Nanobody substitutions at a Terminase interface

Target, Terminase: MSQPSSPDYTPREYFRSYHARDKRWACIVAHRRAGKTVATVFDLLTCALGTKKANARYAYIAPYYSQAKAVAWDYLKRFSAPVAAKVIESELSVELFNGSRVRLFGADNPDALRGIYLDGVVLDEYGDQRPTVWGEIIRPLLTDRKGWATFIGTP

Starting nanobody, numbered sequentially along the chain: QVQLQESGGGLVQAGGSLRLSCAASGRTDSIEAIAWFRQTPGKEREFVAAINYRFDIILYADSVKGRLTISRGNAKNTVSLQMNVLKPDDTAVYYCAASLYEGDELEYYWGQGTQVTVSS

Modelled complex:
Amino acid sequence: MSQPSSPDYTPREYFRSYHARDKRWACIVAHRRAGKTVATVFDLLTCALGTKKANARYAYIAPYYSQAKAVAWDYLKRFSAPVAAKVIESELSVELFNGSRVRLFGADNPDALRGIYLDGVVLDEYGDQRPTVWGEIIRPLLTDRKGWATFIGTP
Amino acid sequence: QVQLQESGGGLVQAGGSLRLSCAASGRTDSIEAIAWFRQTPGKEREFVAAINYRFDIILYADSVKGRLTISRGNAKNTVSLQMNVLKPDDTAVYYCAASLYEGDELEYYWGQGTQVTVSS
Repeated sequence: MSQPSSPDYTPREYFRSYHARDKRWACIVAHRRAGKTVATVFDLLTCALGTKKANARYAYIAPYYSQAKAVAWDYLKRFSAPVAAKVIESELSVELFNGSRVRLFGADNPDALRGIYLDGVVLDEYGDQRPTVWGEIIRPLLTDRKGWATFIGTP
Repeated sequence: QVQLQESGGGLVQAGGSLRLSCAASGRTDSIEAIAWFRQTPGKEREFVAAINYRFDIILYADSVKGRLTISRGNAKNTVSLQMNVLKPDDTAVYYCAASLYEGDELEYYWGQGTQVTVSS
């Protein structure tokens, strides 16, 4: 799924990194009810923490803003607590000490995404999102930074 | 309302080992995570490792993976940082930090730091 050519985004294999790290399995087991979402938020956070890009920007996008807030926001806040410099409730955004930012969005409010750039994005439950949100709004945001995208859920 | 005390720093030869300890007191039942940071003079504080109390999740900076290990200590509210195969670049003041939420506000409490010096 990941490709080396110069596309406007680079696909990223889901859960690939979990096999390389000892404690990721414990986290997944502890949060089985929110399984894939929890694992994905944690992976996004670790990418944001480990990047060497300056002022990197990452997004998690659920079909609905209310869903992103209800399901993912508490986990993002708790997981990032040891490394967060700023937590902005009104934006569902966490800025890390290294300058990276992770923010949650809903595909139902795509205008919130206009005018930003992204180094990486996760589209959760992608089958429930309008394809034009990806193709017309999100994909262009990855171009200048050669950002990656991860798609979660059944097509 | 959280106090942190680091211990275990010192002088060690390159390739050697040290074990740092961080003891938390006060409002410890509200702590989300304990983390280690380090700082050399003239540089910004650098994240090293963290353990999230509620989920037992462990994070490491890439620069220390495989050499440093964070774990819960034997004593209540204690966290250890085992430091192996130490390099001169690991020389720094190591700070323990506790993070917790006061309502929606994330707060940090810091220890005074412990010096680690790795000689060639």

All structures and binding effects described here are predicted by computation rather than measured.

What does Y53→F/F55→V do in the nanobody's CDR2, where Y53 makes no lasting contact and F55 rests against target H31, R78 and F79?

Result: A predicted gain makes this the running best. V55 keeps target R78 and F79, while F53 stays free. Binder E32 gains target A81, and binder Y101 stops packing against target K77. A smaller residue may suit position 55, but neither substitution is tested alone.

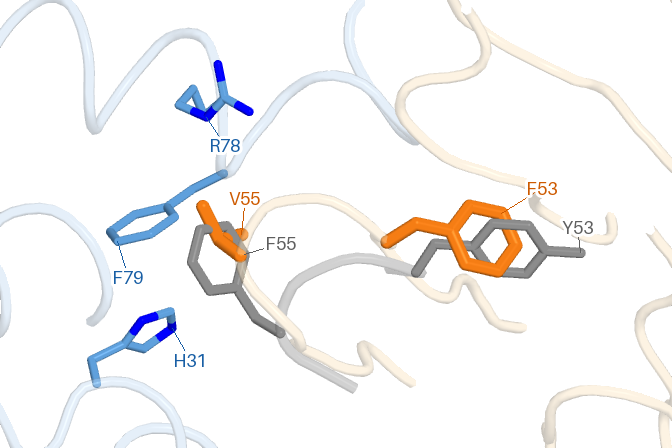
F55→V/Y53→F, with old side chains gray, new ones orange, and target H31, R78 and F79 blue. Throughout, dashed lines are the polar contacts of just the one model drawn; the text counts only contacts that most of the models share.

V55 lies against target R78 and F79, and neighboring D56 has no steady partner. How does V55→W/D56→N fare?

Result: The mutant is expected to hurt and is dropped. W55 reaches the same two residues and N56 none, so the contacts leave the loss unexplained.

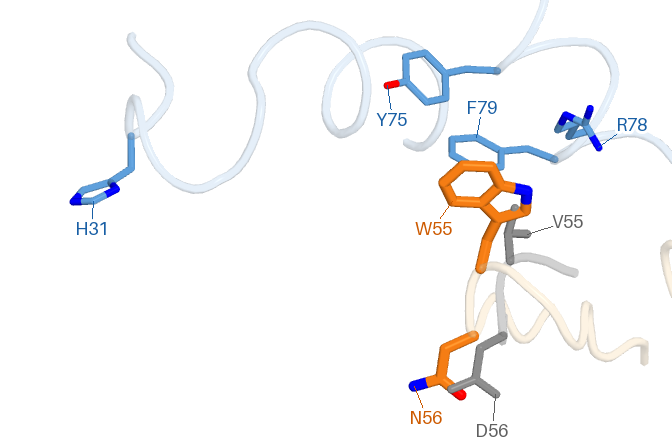
V55→W/D56→N beside target H31, Y75, R78 and F79.

In CDR3, S99 hydrogen-bonds to the target backbone at A81. Y108 does so at A81 and A84, and touches target P82, A84 and F97. What follows from S99→M/Y108→I?

Result: A large predicted loss rules it out, with no reliable binding pose. Both substitutions remove hydroxyls, which may cost bonds to the target backbone.

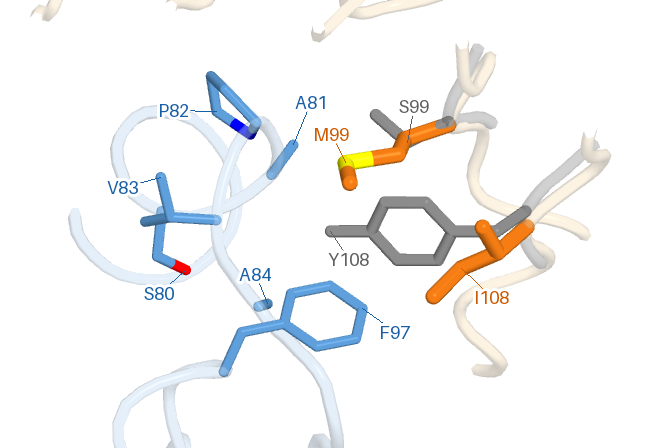
S99→M/Y108→I near target A81, P82, A84 and F97.

What about I57→F/Y101→T? In CDR2, I57 contacts target F42 and F79, while Y101 in CDR3 hydrogen-bonds to the backbone of target K77.

Result: This pair is expected to hurt badly and is discarded. The nanobody cannot be placed with confidence. Crowding at 57 or losing the ring at 101 could be responsible.

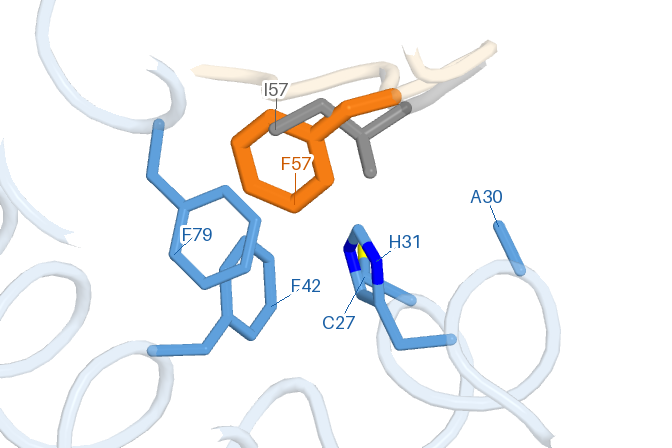
I57→F laid onto the earlier pose, near target H31, F42 and F79.

How does Y101→F alone affect the design, given Y101's bond to target K77?

Result: Predicted binding is about unchanged, so Y101 stays. F101 lacks the bond but lies against target K77 and A81, and this packing may compensate.

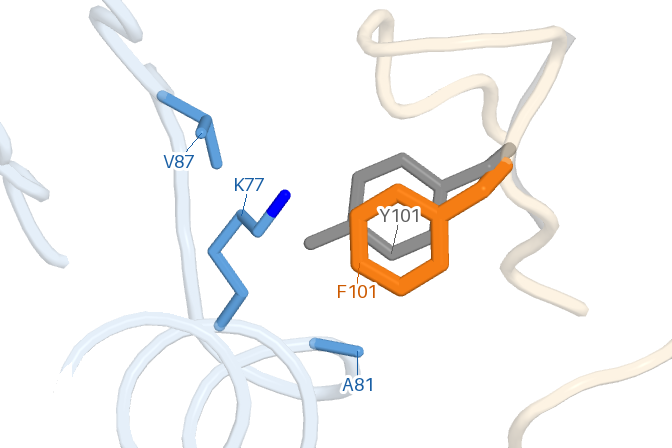
Y101→F with target K77, A81 and V87.

With V55 still against target R78 and F79, and Y101 bonded to target K77, what does V55→Q/Y101→W bring?

Result: The predicted loss is large, and the running best stands. No dependable pose emerges. Glutamine may be too polar for its patch, or tryptophan too bulky.

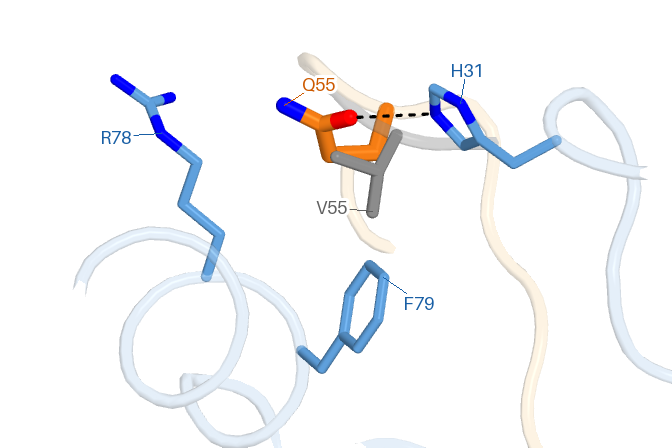
V55→Q beside target H31, R78 and F79.

E32 in CDR1 forms a salt bridge with target R78, and L106 in CDR3 nestles against target A81, A84 and V87. What happens with E32→D/L106→G?

Result: The mutant is expected to hurt severely and is set aside, its pose uncertain. The shorter aspartate may miss the arginine, while glycine offers no side chain to cover the nonpolar patch.

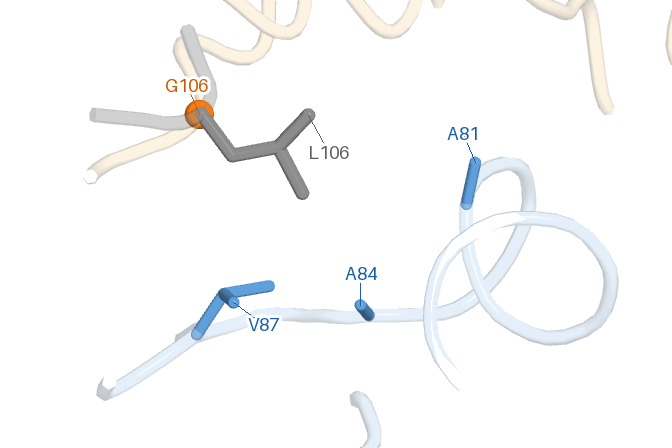
L106→G with target A81, A84 and V87.

In CDR3, D104 presses against the similarly charged target E89, while Y108 bonds to the target backbone and touches target P82, A84 and F97. How does D104→S/Y108→L compare?

Result: It gives a predicted loss and is not kept. The nanobody shifts, leaving S104 grazing target E89 and L108 only brushing target A84 and F97. Lost hydrogen bonds and packing probably outweigh any relief of repulsion.

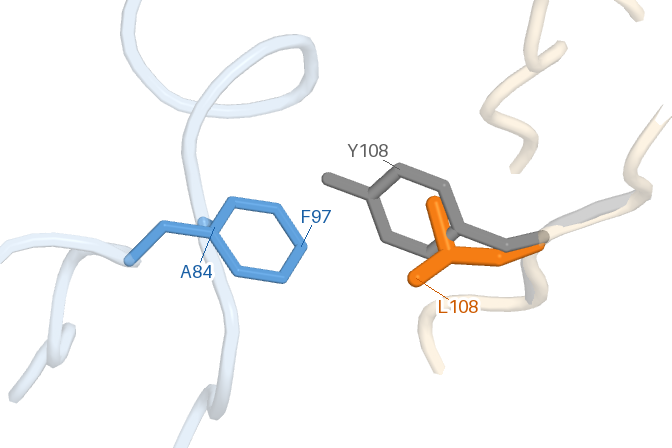
Y108→L near target A84 and F97, with the old binder laid onto the new pose.

What if Y108→H alone replaces that tyrosine, with its bonds to target A81 and A84?

Result: Histidine is expected to help and joins the running best. It keeps the bond to target A84 and the contact with target F97. Binder S99 and Y101 gain packing against target A81 and K77, respectively. A compact ring that can still hydrogen-bond may let the loop settle closer.

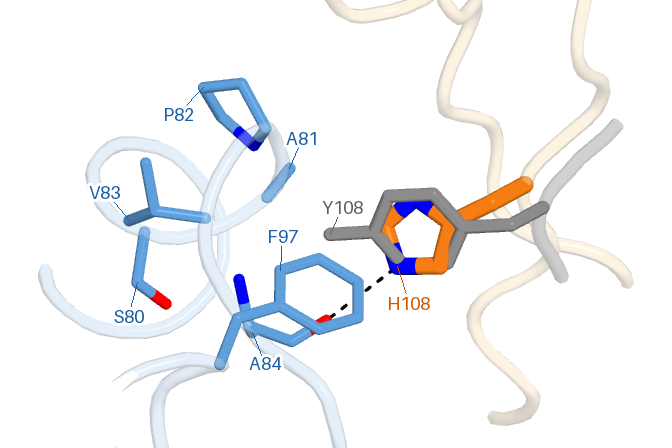
Y108→H among target A81, P82, A84 and F97.

In CDR2, D56 has no stable contact and I58 only skims target F42. Does D56→G/I58→L matter?

Result: Little change is predicted, and neither substitution is retained. In a shifted pose, G56 grazes target P7, L58 skims target F42, and binder W110 meets target F97. Both substituted positions seem peripheral.

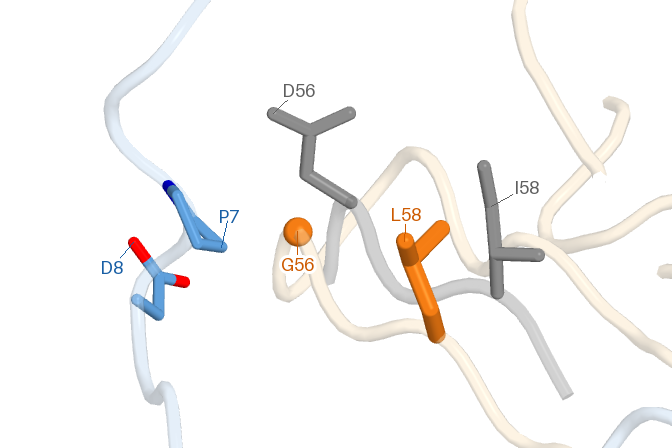
D56→G/I58→L near target P7 and D8.

L106 covers target A81, A84 and V87. What is the effect of L106→D?

Result: A large predicted loss keeps leucine in place. D106 instead touches target A85 and K86 and bonds to the backbone of target V87. Binder H108 gains a bond to target A81, but binder S99 and Y101 lose their bonds to the target backbone. A charge on this nonpolar patch likely disturbs much of CDR3.

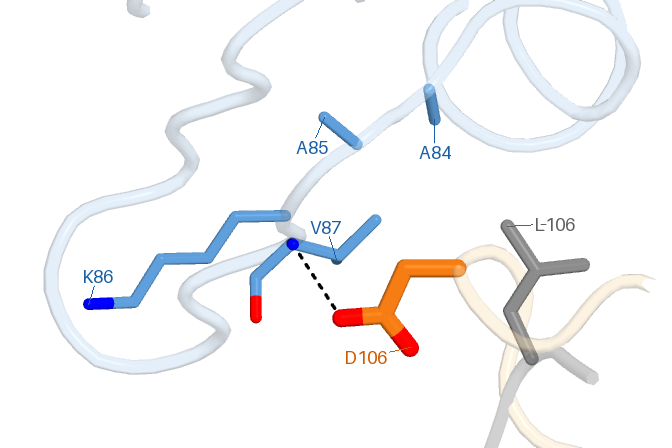
L106→D near target A84, A85, K86 and V87, with the old binder overlaid.

I57 sits against target F42 and F79, and Y101 both touches and bonds to target K77. Where does I57→T/Y101→F lead?

Result: The pair brings a predicted gain and becomes the running best. T57 keeps both target phenylalanines, F101 lies along target K77 and R78, and binder W110 picks up target F97. Because Y101→F was neutral earlier, the smaller threonine may contribute, though that comparison predates H108.

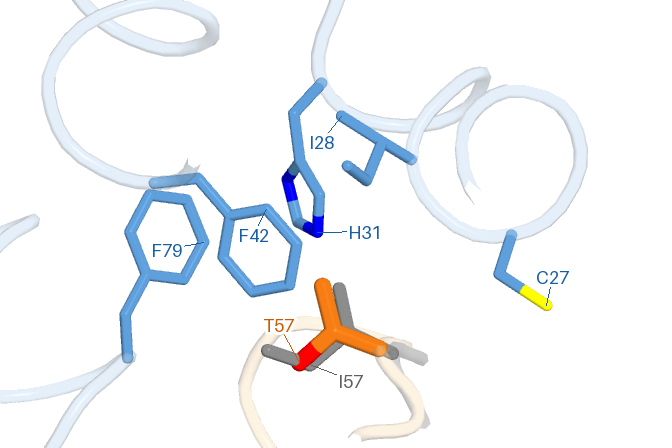
I57→T near target H31, F42 and F79, with the old binder overlaid.

In CDR2, R54 touches target R78 despite their shared positive charge. V55 contacts target H31, R78 and F79, and its backbone bonds to that histidine. What does R54→K/V55→A do?

Result: The prediction is roughly neutral, so the running best holds. K54 scarcely reaches target R78, and A55 retains only target F79. Reduced repulsion may offset reduced packing.

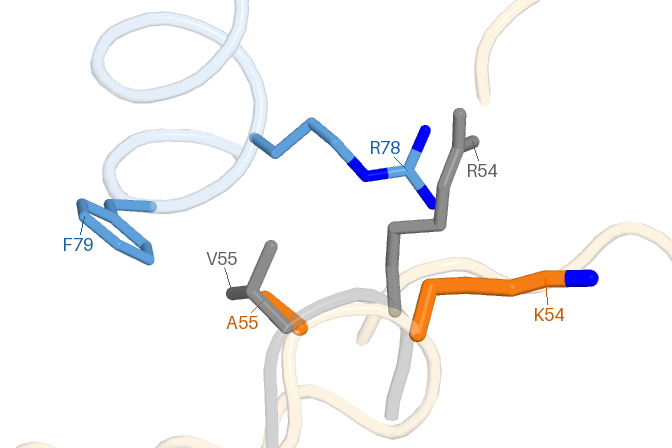
R54→K/V55→A near target R78 and F79, with the old binder overlaid.

How does E32→L/D104→Y fare, given that E32 pairs with target R78 and D104 abuts the acidic target E89?

Result: It is expected to hurt and is left behind. L32 merely brushes target A81, Y104 rests against target E89, and binder F101 loses target R78. The missing salt bridge is a plausible cause, though its effect is not isolated.

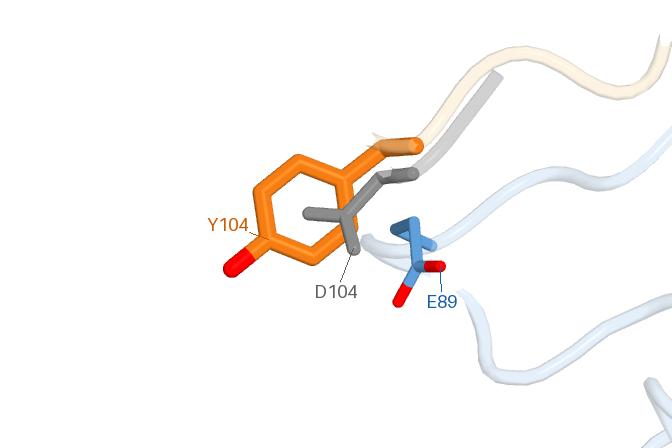
D104→Y beside target E89, with the old binder overlaid.

In CDR2, A50 meets target P82, while I58 lightly touches target C27 and F42. What comes of A50→I/I58→M?

Result: The mutant is dropped with a large predicted loss. I50 still meets target P82, but M58 has no steady partner and the pose moves. Binder N52 loses its bond to target R78, and binder T57 loses target F79. Added bulk at 50 may push CDR2 out of place.

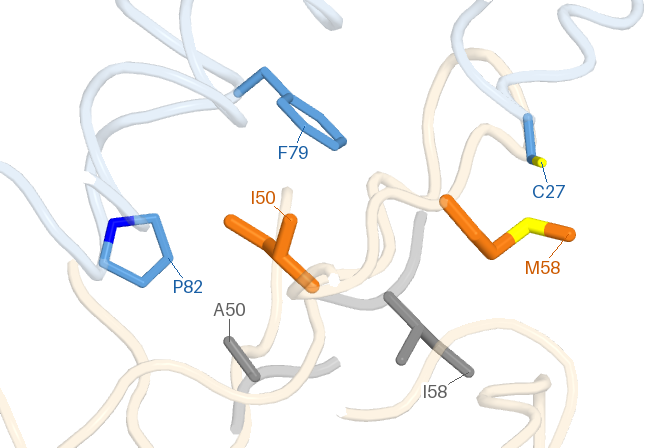
A50→I/I58→M with target C27, F79 and P82.

The overall best carries Y53→F/F55→V/I57→T/Y101→F/Y108→H, a large predicted gain over the start, with a confidently modelled interface.

Final nanobody: QVQLQESGGGLVQAGGSLRLSCAASGRTDSIEAIAWFRQTPGKEREFVAAINFRVDTILYADSVKGRLTISRGNAKNTVSLQMNVLKPDDTAVYYCAASLFEGDELEHYWGQGTQVTVSS

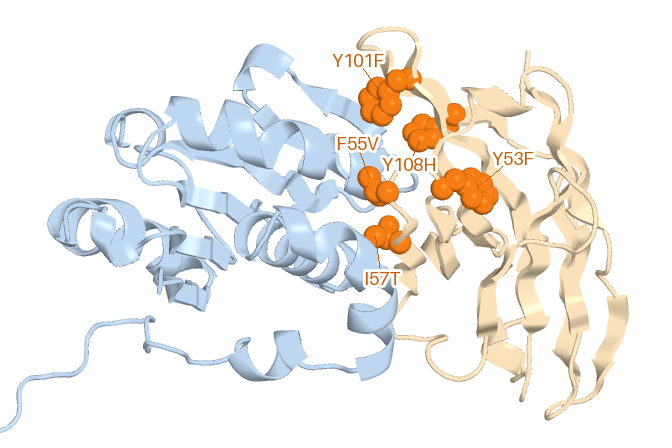
The final complex, with the target pale blue, the binder pale orange, and side chains that differ from the start as orange spheres.

Against this target, the predictions favor a CDR3 that combines nonpolar packing with hydrogen bonds to the target backbone. That means leucine at 106 over target A81, A84 and V87, serine at 99 bonding to target A81, a compact hydrogen-bonding ring at 108 by target A84 and F97, and phenylalanine or tyrosine at 101 along target K77.

Elsewhere in the binder, they favor small side chains at 50, 55 and 57, facing target P82, F79 and F42, with binder E32 and N52 holding target R78. They argue most directly against an acidic residue at 106. Paired substitutions also suggest avoiding bulk at those small CDR2 positions, aliphatic residues at 108, and loss of the salt bridge at 32.